Mutating a nanobody against a tetratricopeptide repeat protein

The target is a tetratricopeptide repeat protein from Rhodobacterales, or possibly one domain of it. The binding site spans several helices and adjoining loops, mixing nonpolar and charged side chains.

Target sequence: MHDRLIAALDALEQGDWTAAHDIAQDDPSPEGAWMHAHLHRIEGDEGNAAYWYSRAGREKFPGTVEEEAAALRETASRAPSGPGG

Starting nanobody: QVQLQESGGGLVQPGGSLRLSCAASGRDYSIIFASWFRQAPGKEREFVATASRNGDFIFYADSVQGRFTVSRDNAKNTVYLQMNSLKPEDTAVYYCAIATRRSGGRYYTYWGQGTQVTVSS

Predicted complex (target, then binder):
Amino acid sequence: MHDRLIAALDALEQGDWTAAHDIAQDDPSPEGAWMHAHLHRIEGDEGNAAYWYSRAGREKFPGTVEEEAAALRETASRAPSGPGG
Amino acid sequence: QVQLQESGGGLVQPGGSLRLSCAASGRDYSIIFASWFRQAPGKEREFVATASRNGDFIFYADSVQGRFTVSRDNAKNTVYLQMNSLKPEDTAVYYCAIATRRSGGRYYTYWGQGTQVTVSS
Repeated sequence: MHDRLIAALDALEQGDWTAAHDIAQDDPSPEGAWMHAHLHRIEGDEGNAAYWYSRAGREKFPGTVEEEAAALRETASRAPSGPGG
Repeated sequence: QVQLQESGGGLVQPGGSLRLSCAASGRDYSIIFASWFRQAPGKEREFVATASRNGDFIFYADSVQGRFTVSRDNAKNTVYLQMNSLKPEDTAVYYCAIATRRSGGRYYTYWGQGTQVTVSS
């Protein structure tokens, strides 16, 4: 579980974009960078969103903003990859 | 300086509807995230609904899901809360809160003064 990412998503779901942004910008992980890109996508800052997608090692998420939030939450909630599938 | 004016509150019977408005004024900002909160007497303020700039991220508290709709008119810098199927437990002062991006890239959240909604049989 990625506790910072969960906290950022919870802040968004409580209407607090700036709290979510503060959490994401303090998280150096690829998942933190993805959350950061998501937040700039939400505000409509395409240049910053693209920068943070690149820092996350990702392309722009192909779905809607709502679908991206769900994907971020699923990623944050899952345990790391198991020994094999 | 951003100033917020809520309106549309009032007294309504259970099952009724109200539409709240939150008009933002001022210059040199863009609204990036708009939210509604409410506070009933003796309770903590609670989240109600939020909408992103373009309406592509929208979230509701469980207690209002399916009954309330948040929307925005970006040309008028106004945020709305349509409240349908109102219940006595919806009685509260309703506040809007607006996250803005100011010139220079600064972010700041502004709060309105609140509008009273009373649902009483």

Residues are numbered sequentially along each chain, without an antibody numbering scheme. All structures and binding outcomes here are computed, so experiments could disagree. Each variant mutates the template, the best nanobody so far, and is compared with it. The template changes only where stated.

1. Problem: What do F33L, D56N and T109K do together? Phe33 in CDR1 packs against the target's Leu12, Gly15, Trp17 and Ile42, Asp56 in CDR2 meets its Val65, and Thr109 in CDR3 grazes its Thr18. Solution: The variant is a far poorer predicted binder. It has no reliable modelled placement, so contacts cannot show which mutation is responsible.

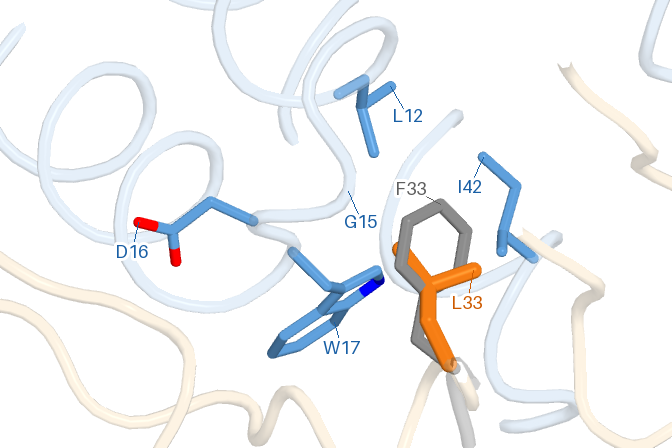
F33L overlaid on the template's pose near target Leu12, Gly15, Trp17 and Ile42, with the old side chain gray, the new one orange and target residues blue. Dashes in these pictures mark polar contacts in a single prediction; some don't hold up in repeat predictions, and the text doesn't count them.

2. Problem: How does D56N fare with R102D and Y108E? Asp56 touches target Val65, while Arg102 and Tyr108 in CDR3 make no lasting target contact. Solution: This variant is predicted to bind more tightly and becomes the template. Asn56 keeps Val65 and hydrogen-bonds to the target's Arg41 backbone, Asp102 stays free, and Glu108 brushes target Thr18. An amide can donate a hydrogen bond where a carboxylate cannot, which may help, although D56N is not tested alone.

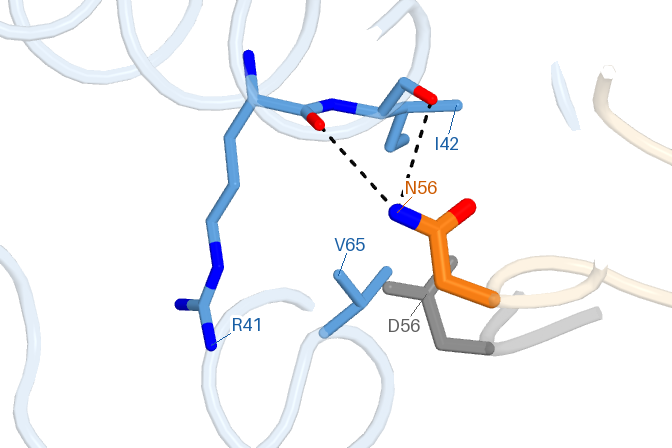
D56N beside target Arg41, Ile42 and Val65.

3. Problem: What follows from A99N? Ala99 in CDR3 only skims the target's Trp17 and Thr18. Solution: Predicted binding is much tighter, and A99N joins the template. Asn99 packs against target Asp16 and Trp17 and hydrogen-bonds to the backbone at Trp17 and Thr18. Reaching these polar groups probably outweighs two lost contacts, binder Tyr107 with target Glu43 and binder Thr109 with Thr18.

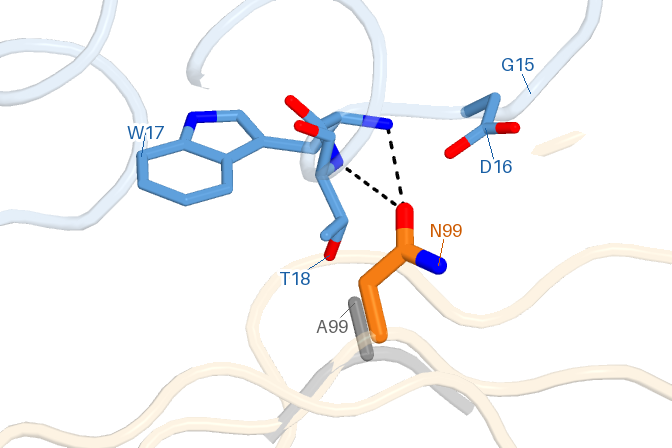
A99N beside target Asp16, Trp17 and Thr18.

4. Problem: What happens when F33L accompanies F59R? Phe33 contacts target Leu12, Gly15, Trp17 and Ile42, and Phe59 in CDR2 lies against target Glu13. Solution: The result is a better predicted binder, and both mutations are carried forward. Leu33 keeps only Gly15 and Trp17, while Arg59 retains the Glu13 packing and adds a salt bridge. Binder Thr109 regains its bond to target Thr18, though binder Asn56 and Asn99 give up target Ile42 and Asp16, respectively. The charge pair is a plausible, unisolated source of the gain. F33L evidently can be tolerated, casting some suspicion on T109K in variant 1.

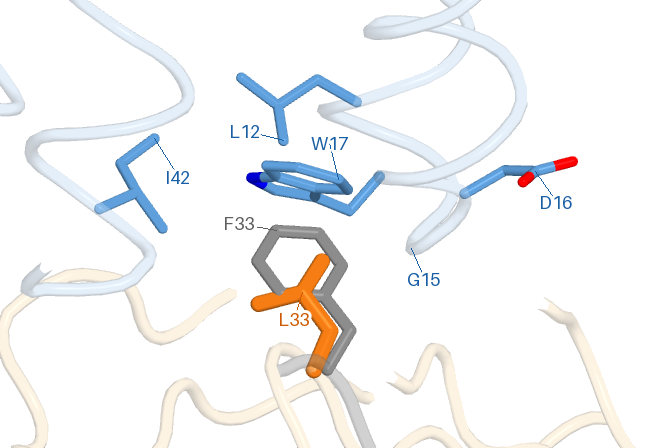
F33L beside target Leu12, Gly15, Trp17 and Ile42.

5. Problem: What is the effect of T50E with F57Y in CDR2? Thr50 rests on target Gly15, and Phe57 on target Leu12, Glu13 and Ile42. Solution: The pair is predicted to bind far more weakly, and no dependable complex emerges. Burying a carboxylate near an acidic loop could be costly, as could burying a hydroxyl among nonpolar groups.

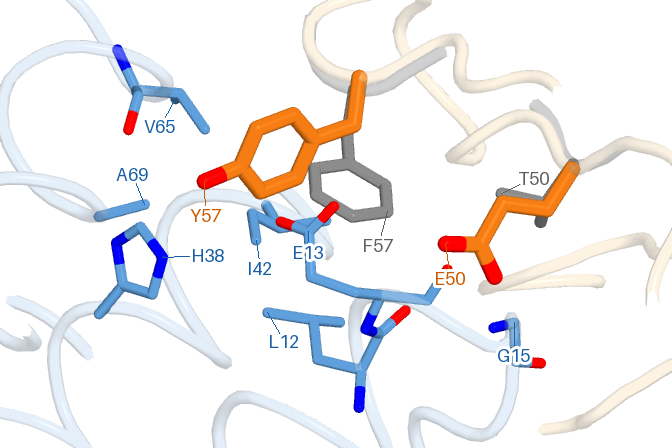
T50E and F57Y overlaid on the template's pose near target Leu12, Glu13, Gly15 and Ile42.

6. Problem: How do N56Y and F57I change the interface? Asn56 bonds to the target's Arg41 backbone and touches its Val65, while Phe57 covers its Leu12, Glu13 and Ile42. Solution: They make a much poorer predicted binder. Tyr56 packs against Ile42 and Val65 without the hydrogen bond, Ile57 reaches only Ile42, and binder Arg59 loses its salt bridge. Extra bulk at 56 seemingly cannot offset these losses.

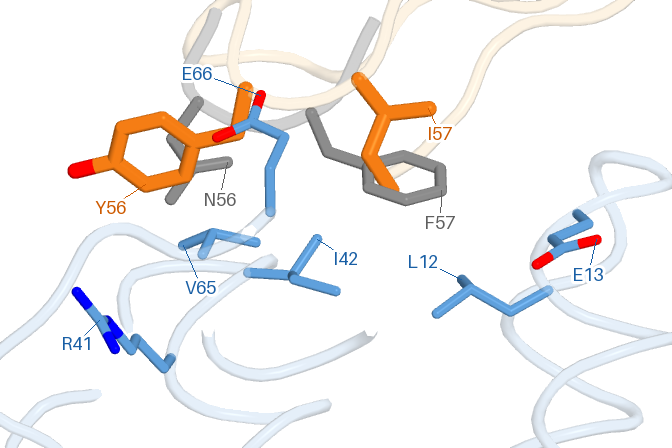
N56Y and F57I among target Leu12, Glu13, Arg41, Ile42 and Val65.

7. Problem: What does L33E do? Leu33 packs against the target's Gly15 and Trp17. Solution: Predicted binding weakens greatly, and the nanobody finds no convincing position. This spot accommodates nonpolar Phe or Leu, so the likely cost is stripping water from a charge that has no partner.

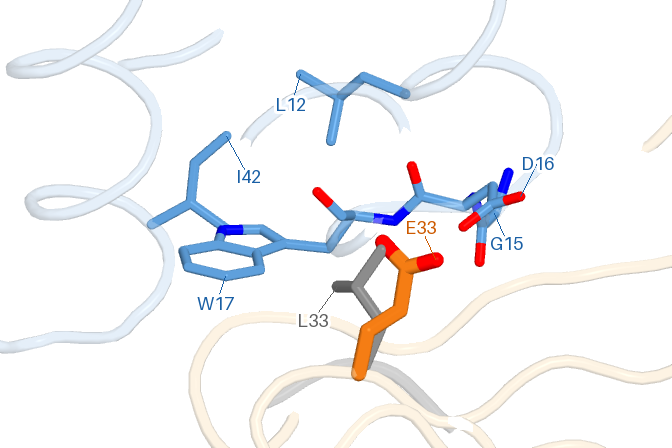
L33E overlaid on the template's pose near target Gly15, Asp16 and Trp17.

8. Problem: How do I32L, T50Q and F57L fare? Ile32 in CDR1 contacts target Trp17 and Glu43, Thr50 contacts target Gly15, and Phe57 spans target Leu12, Glu13 and Ile42. Solution: This is a far poorer predicted binder. Leu32 keeps only Glu43, and Leu57 only Ile42. Gln50 bonds to the Gly15 backbone, but binder Ser35 stops doing so, and binder Arg59 trades its salt bridge for backbone bonds. The new hydrogen bonds apparently fail to compensate.

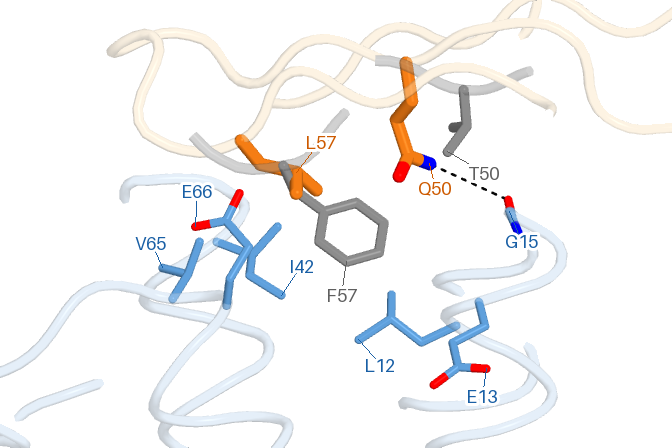
T50Q and F57L near target Leu12, Glu13, Gly15 and Ile42.

9. Problem: What comes of I32V, S35I and F57S? Ile32 touches target Trp17 and Glu43, Ser35 in CDR1 bonds to the target's Gly15 backbone, and Phe57 covers target Leu12, Glu13 and Ile42. Solution: Much weaker binding is predicted. The nanobody shifts, Val32 loses Trp17, Ile35 merely packs on Gly15, and Ser57 has no stable partner. Binder framework residue Phe47 also leaves target Gln14 and Gly15. Several anchors vanish together, probably explaining the movement.

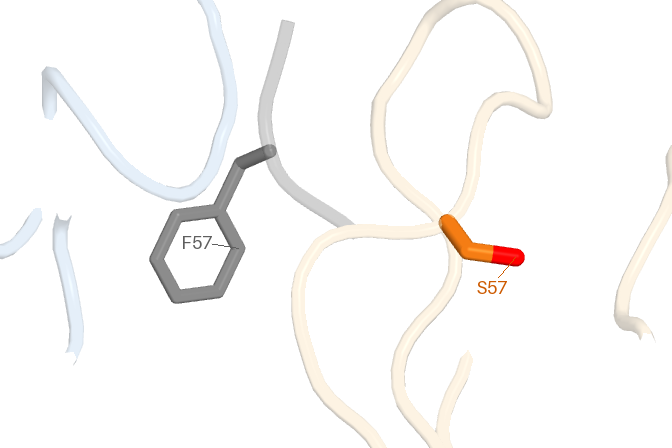
F57S with the template overlaid on the variant's pose and no target residues drawn.

10. Problem: What if I32V comes with S35G and S52L? Ile32 meets target Trp17 and Glu43, Ser35 bonds to target Gly15, and Ser52 in CDR2 grazes target Ile42. Solution: The variant is predicted to bind far more weakly, with no trustworthy pose. Glycine lacks serine's hydroxyl and leucine might crowd the interface, but neither explanation is isolated.

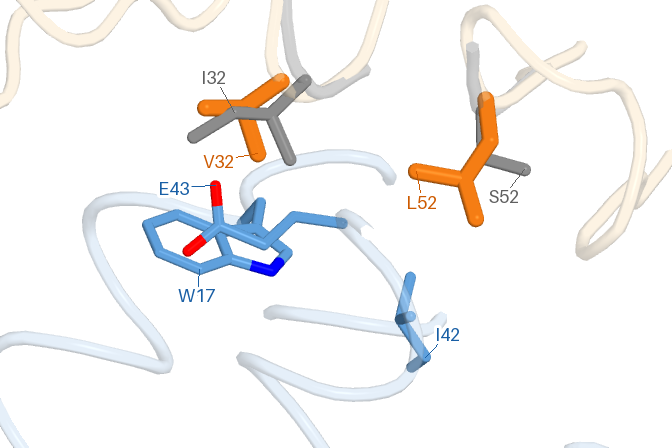
I32V and S52L near target Trp17, Ile42 and Glu43.

11. Problem: How do L33F, S52R and N56M combine? Leu33 sits on target Gly15 and Trp17, Ser52 brushes target Ile42, and Asn56 engages target Arg41 and Val65. Solution: A much poorer predicted binder results, and its placement is uncertain. Earlier templates tolerate Phe33, so bulky Arg52 or the missing amide at 56 seems the likelier cause.

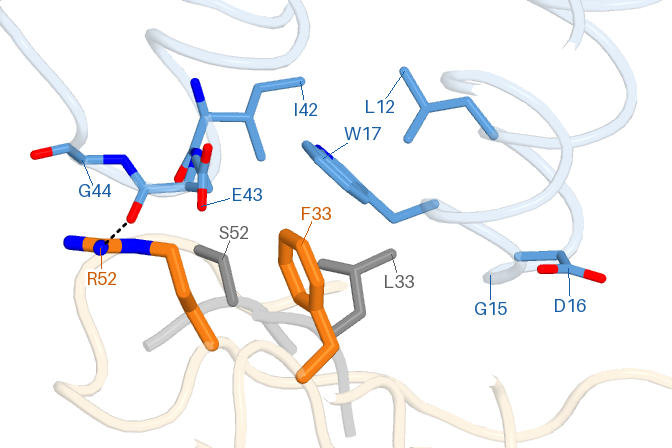
L33F and S52R near target Gly15, Trp17, Ile42 and Glu43.

12. Problem: What do R59F and T109E do? Arg59 packs and forms a salt bridge with target Glu13, while Thr109 hydrogen-bonds to target Thr18. Solution: Predicted binding becomes far weaker. Phe59 preserves only the packing, and Glu109 puts negative charge beside target Asp16. Lost attraction and added repulsion may both contribute.

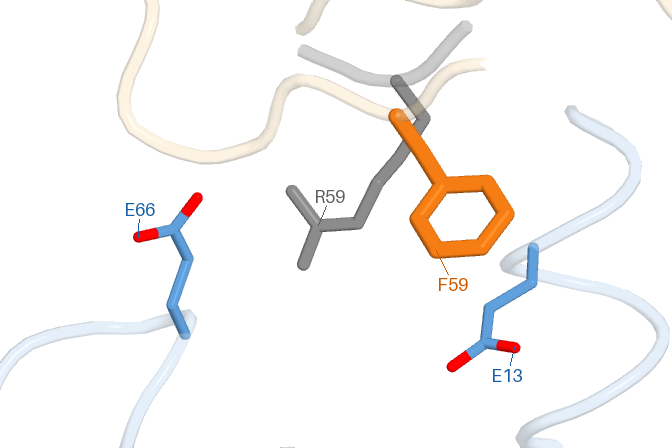
R59F near target Glu13 and Glu66.

13. Problem: What is the effect of R101M? Arg101 in CDR3 forms salt bridges with the target's Glu43 and Asp45. Solution: The variant is a poorer predicted binder. Met101 makes only glancing contact with Glu43. Methionine is long and flexible too, so the missing positive charge probably explains the decline.

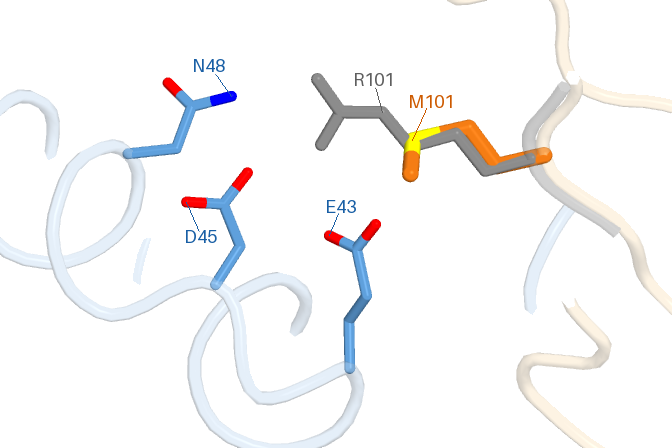
R101M near target Glu43, Asp45 and Asn48.

14. Problem: How does S35R fare? Ser35 hydrogen-bonds to the backbone of target Gly15. Solution: It is predicted to bind much more weakly. Arg35 keeps that bond, packs on target Gly15 and Asp16, and forms a salt bridge with Asp16. However, binder Phe47, Phe57 and Thr109 each lose a contact, suggesting that the large side chain disturbs the surrounding fit.

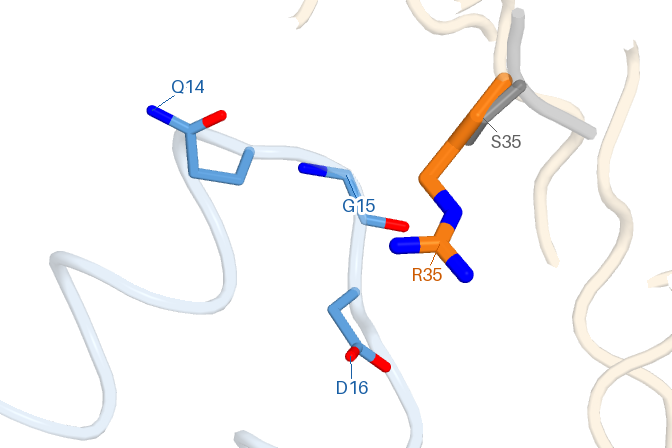
S35R beside target Gln14, Gly15 and Asp16.

15. Problem: What changes with I32N? Ile32 packs against target Trp17 and Glu43. Solution: Predicted binding weakens. Asn32 keeps only Trp17, although binder Asn99 and Tyr107 gain hydrogen bonds to target Thr18 and Glu43, respectively. Isoleucine's branched, nonpolar shape probably fills this space better.

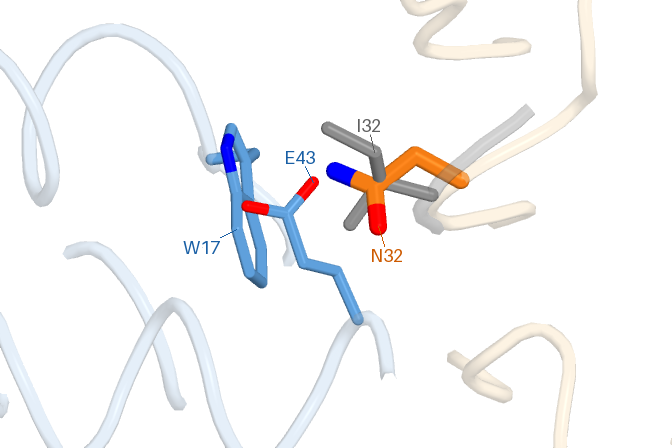
I32N beside target Trp17 and Glu43.

16. Problem: What does N99S do? Asn99 now packs on target Trp17 and bonds to its backbone. Solution: This gives a poorer predicted binder. Ser99 holds the hydrogen bond but loses the packing, suggesting that asparagine's size matters alongside its polarity.

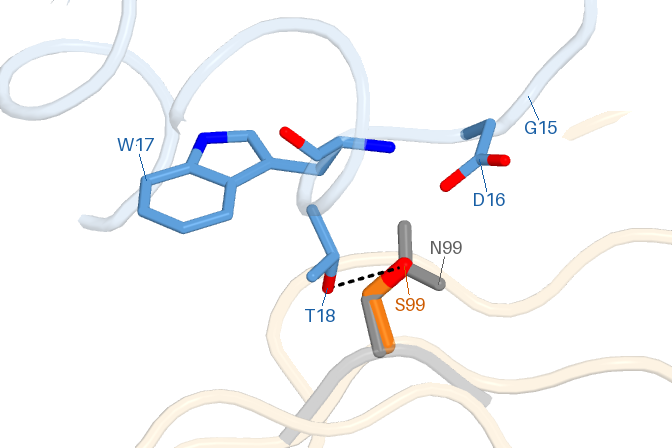
N99S beside target Asp16, Trp17 and Thr18.

17. Problem: And N99Y? It replaces the same packing and backbone bond at target Trp17. Solution: Far weaker binding is predicted. Tyr99 packs along the target from Gly15 to Thr18 and bonds to the Gly15 backbone instead. These extensive contacts do not explain the result, though crowding or loss of the Trp17 bond might.

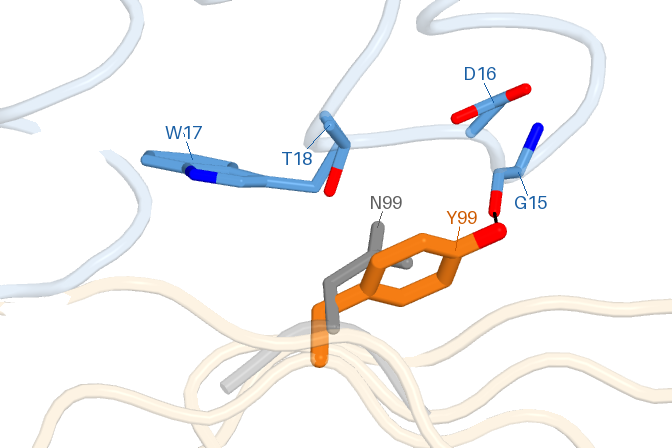
N99Y beside target Gly15, Asp16, Trp17 and Thr18.

18. Problem: How does N99W fare with Y107S? Asn99 engages target Trp17, and Tyr107 in CDR3 lies against target Trp17 and His21. Solution: The variant is a far poorer predicted binder and lacks a credible pose. Tryptophan may be too large at 99, while serine removes a broad packing surface at 107. Either could be responsible.

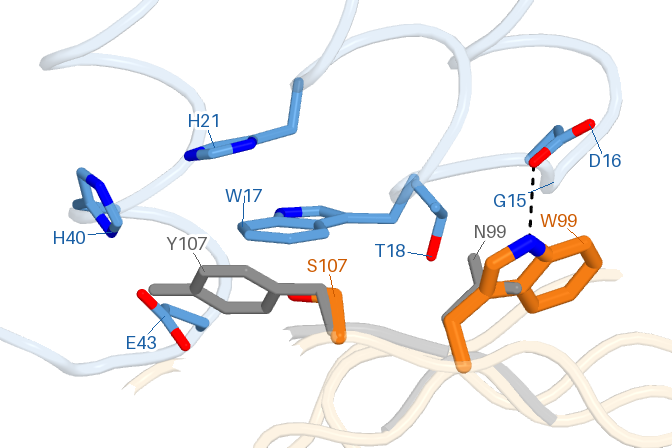
N99W and Y107S near target Trp17, Thr18, His21 and Glu43.

19. Problem: What results from N56D, F57L and N99S? Asn56 engages target Arg41 and Val65, Phe57 covers target Leu12, Glu13 and Ile42, and Asn99 holds target Trp17. Solution: The combination is predicted to bind much more weakly. Asp56 loses the Arg41 backbone bond, Leu57 only skims the target, and Ser99 bonds to Trp17 and Thr18 without packing. Binder Phe47 and Thr50 leave target Gly15, and binder Arg59 loses its salt bridge. The losses probably add up.

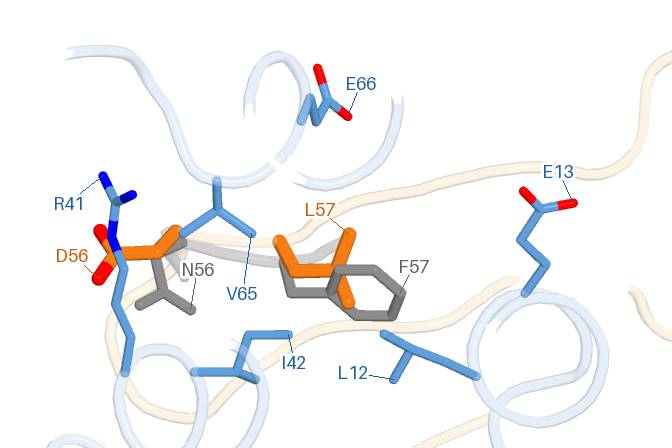
N56D and F57L near target Leu12, Glu13, Arg41, Ile42 and Val65.

The best design is variant 4, carrying F33L, D56N, F59R, A99N, R102D and Y108E. It is a far better predicted binder than the starting nanobody, with a confidently modelled interface.

Final nanobody: QVQLQESGGGLVQPGGSLRLSCAASGRDYSIILASWFRQAPGKEREFVATASRNGNFIRYADSVQGRFTVSRDNAKNTVYLQMNSLKPEDTAVYYCAINTRDSGGRYETYWGQGTQVTVSS

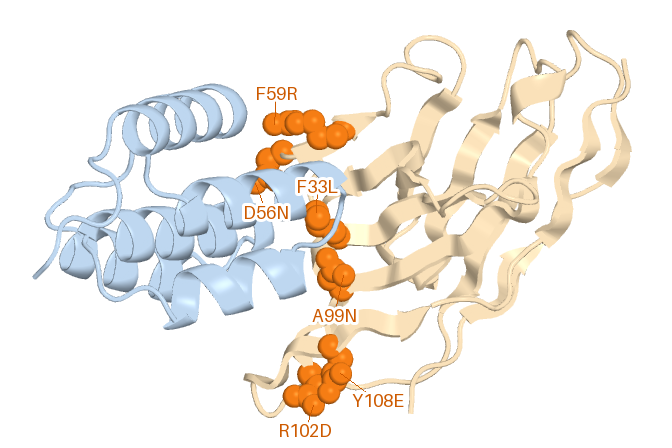
The final complex, with the target pale blue, the binder pale orange and side chains that differ from the start as orange spheres.

Against the target's Gly15 and Trp17, the predictions favor a close fit from nonpolar Ile32, Leu or Phe at 33, compact Ser35 and the mid-sized amide of Asn99. They favor positive charge facing its acidic residues: Arg101 for Glu43 and Asp45 and, less certainly, Arg59 for Glu13. They also support Phe57 over target Leu12 and Ile42, Asn56 at the target's Arg41 backbone, and keeping Thr50, Tyr107 and Thr109, though these positions change only in combinations.

The predictions argue against negative charge at binder position 33 and probably 109, against bulk at 35 or 99, and against shrinking 99 or removing the charge at 101. On this target, an added salt bridge or hydrogen bond appears to help only when the neighboring fit largely survives.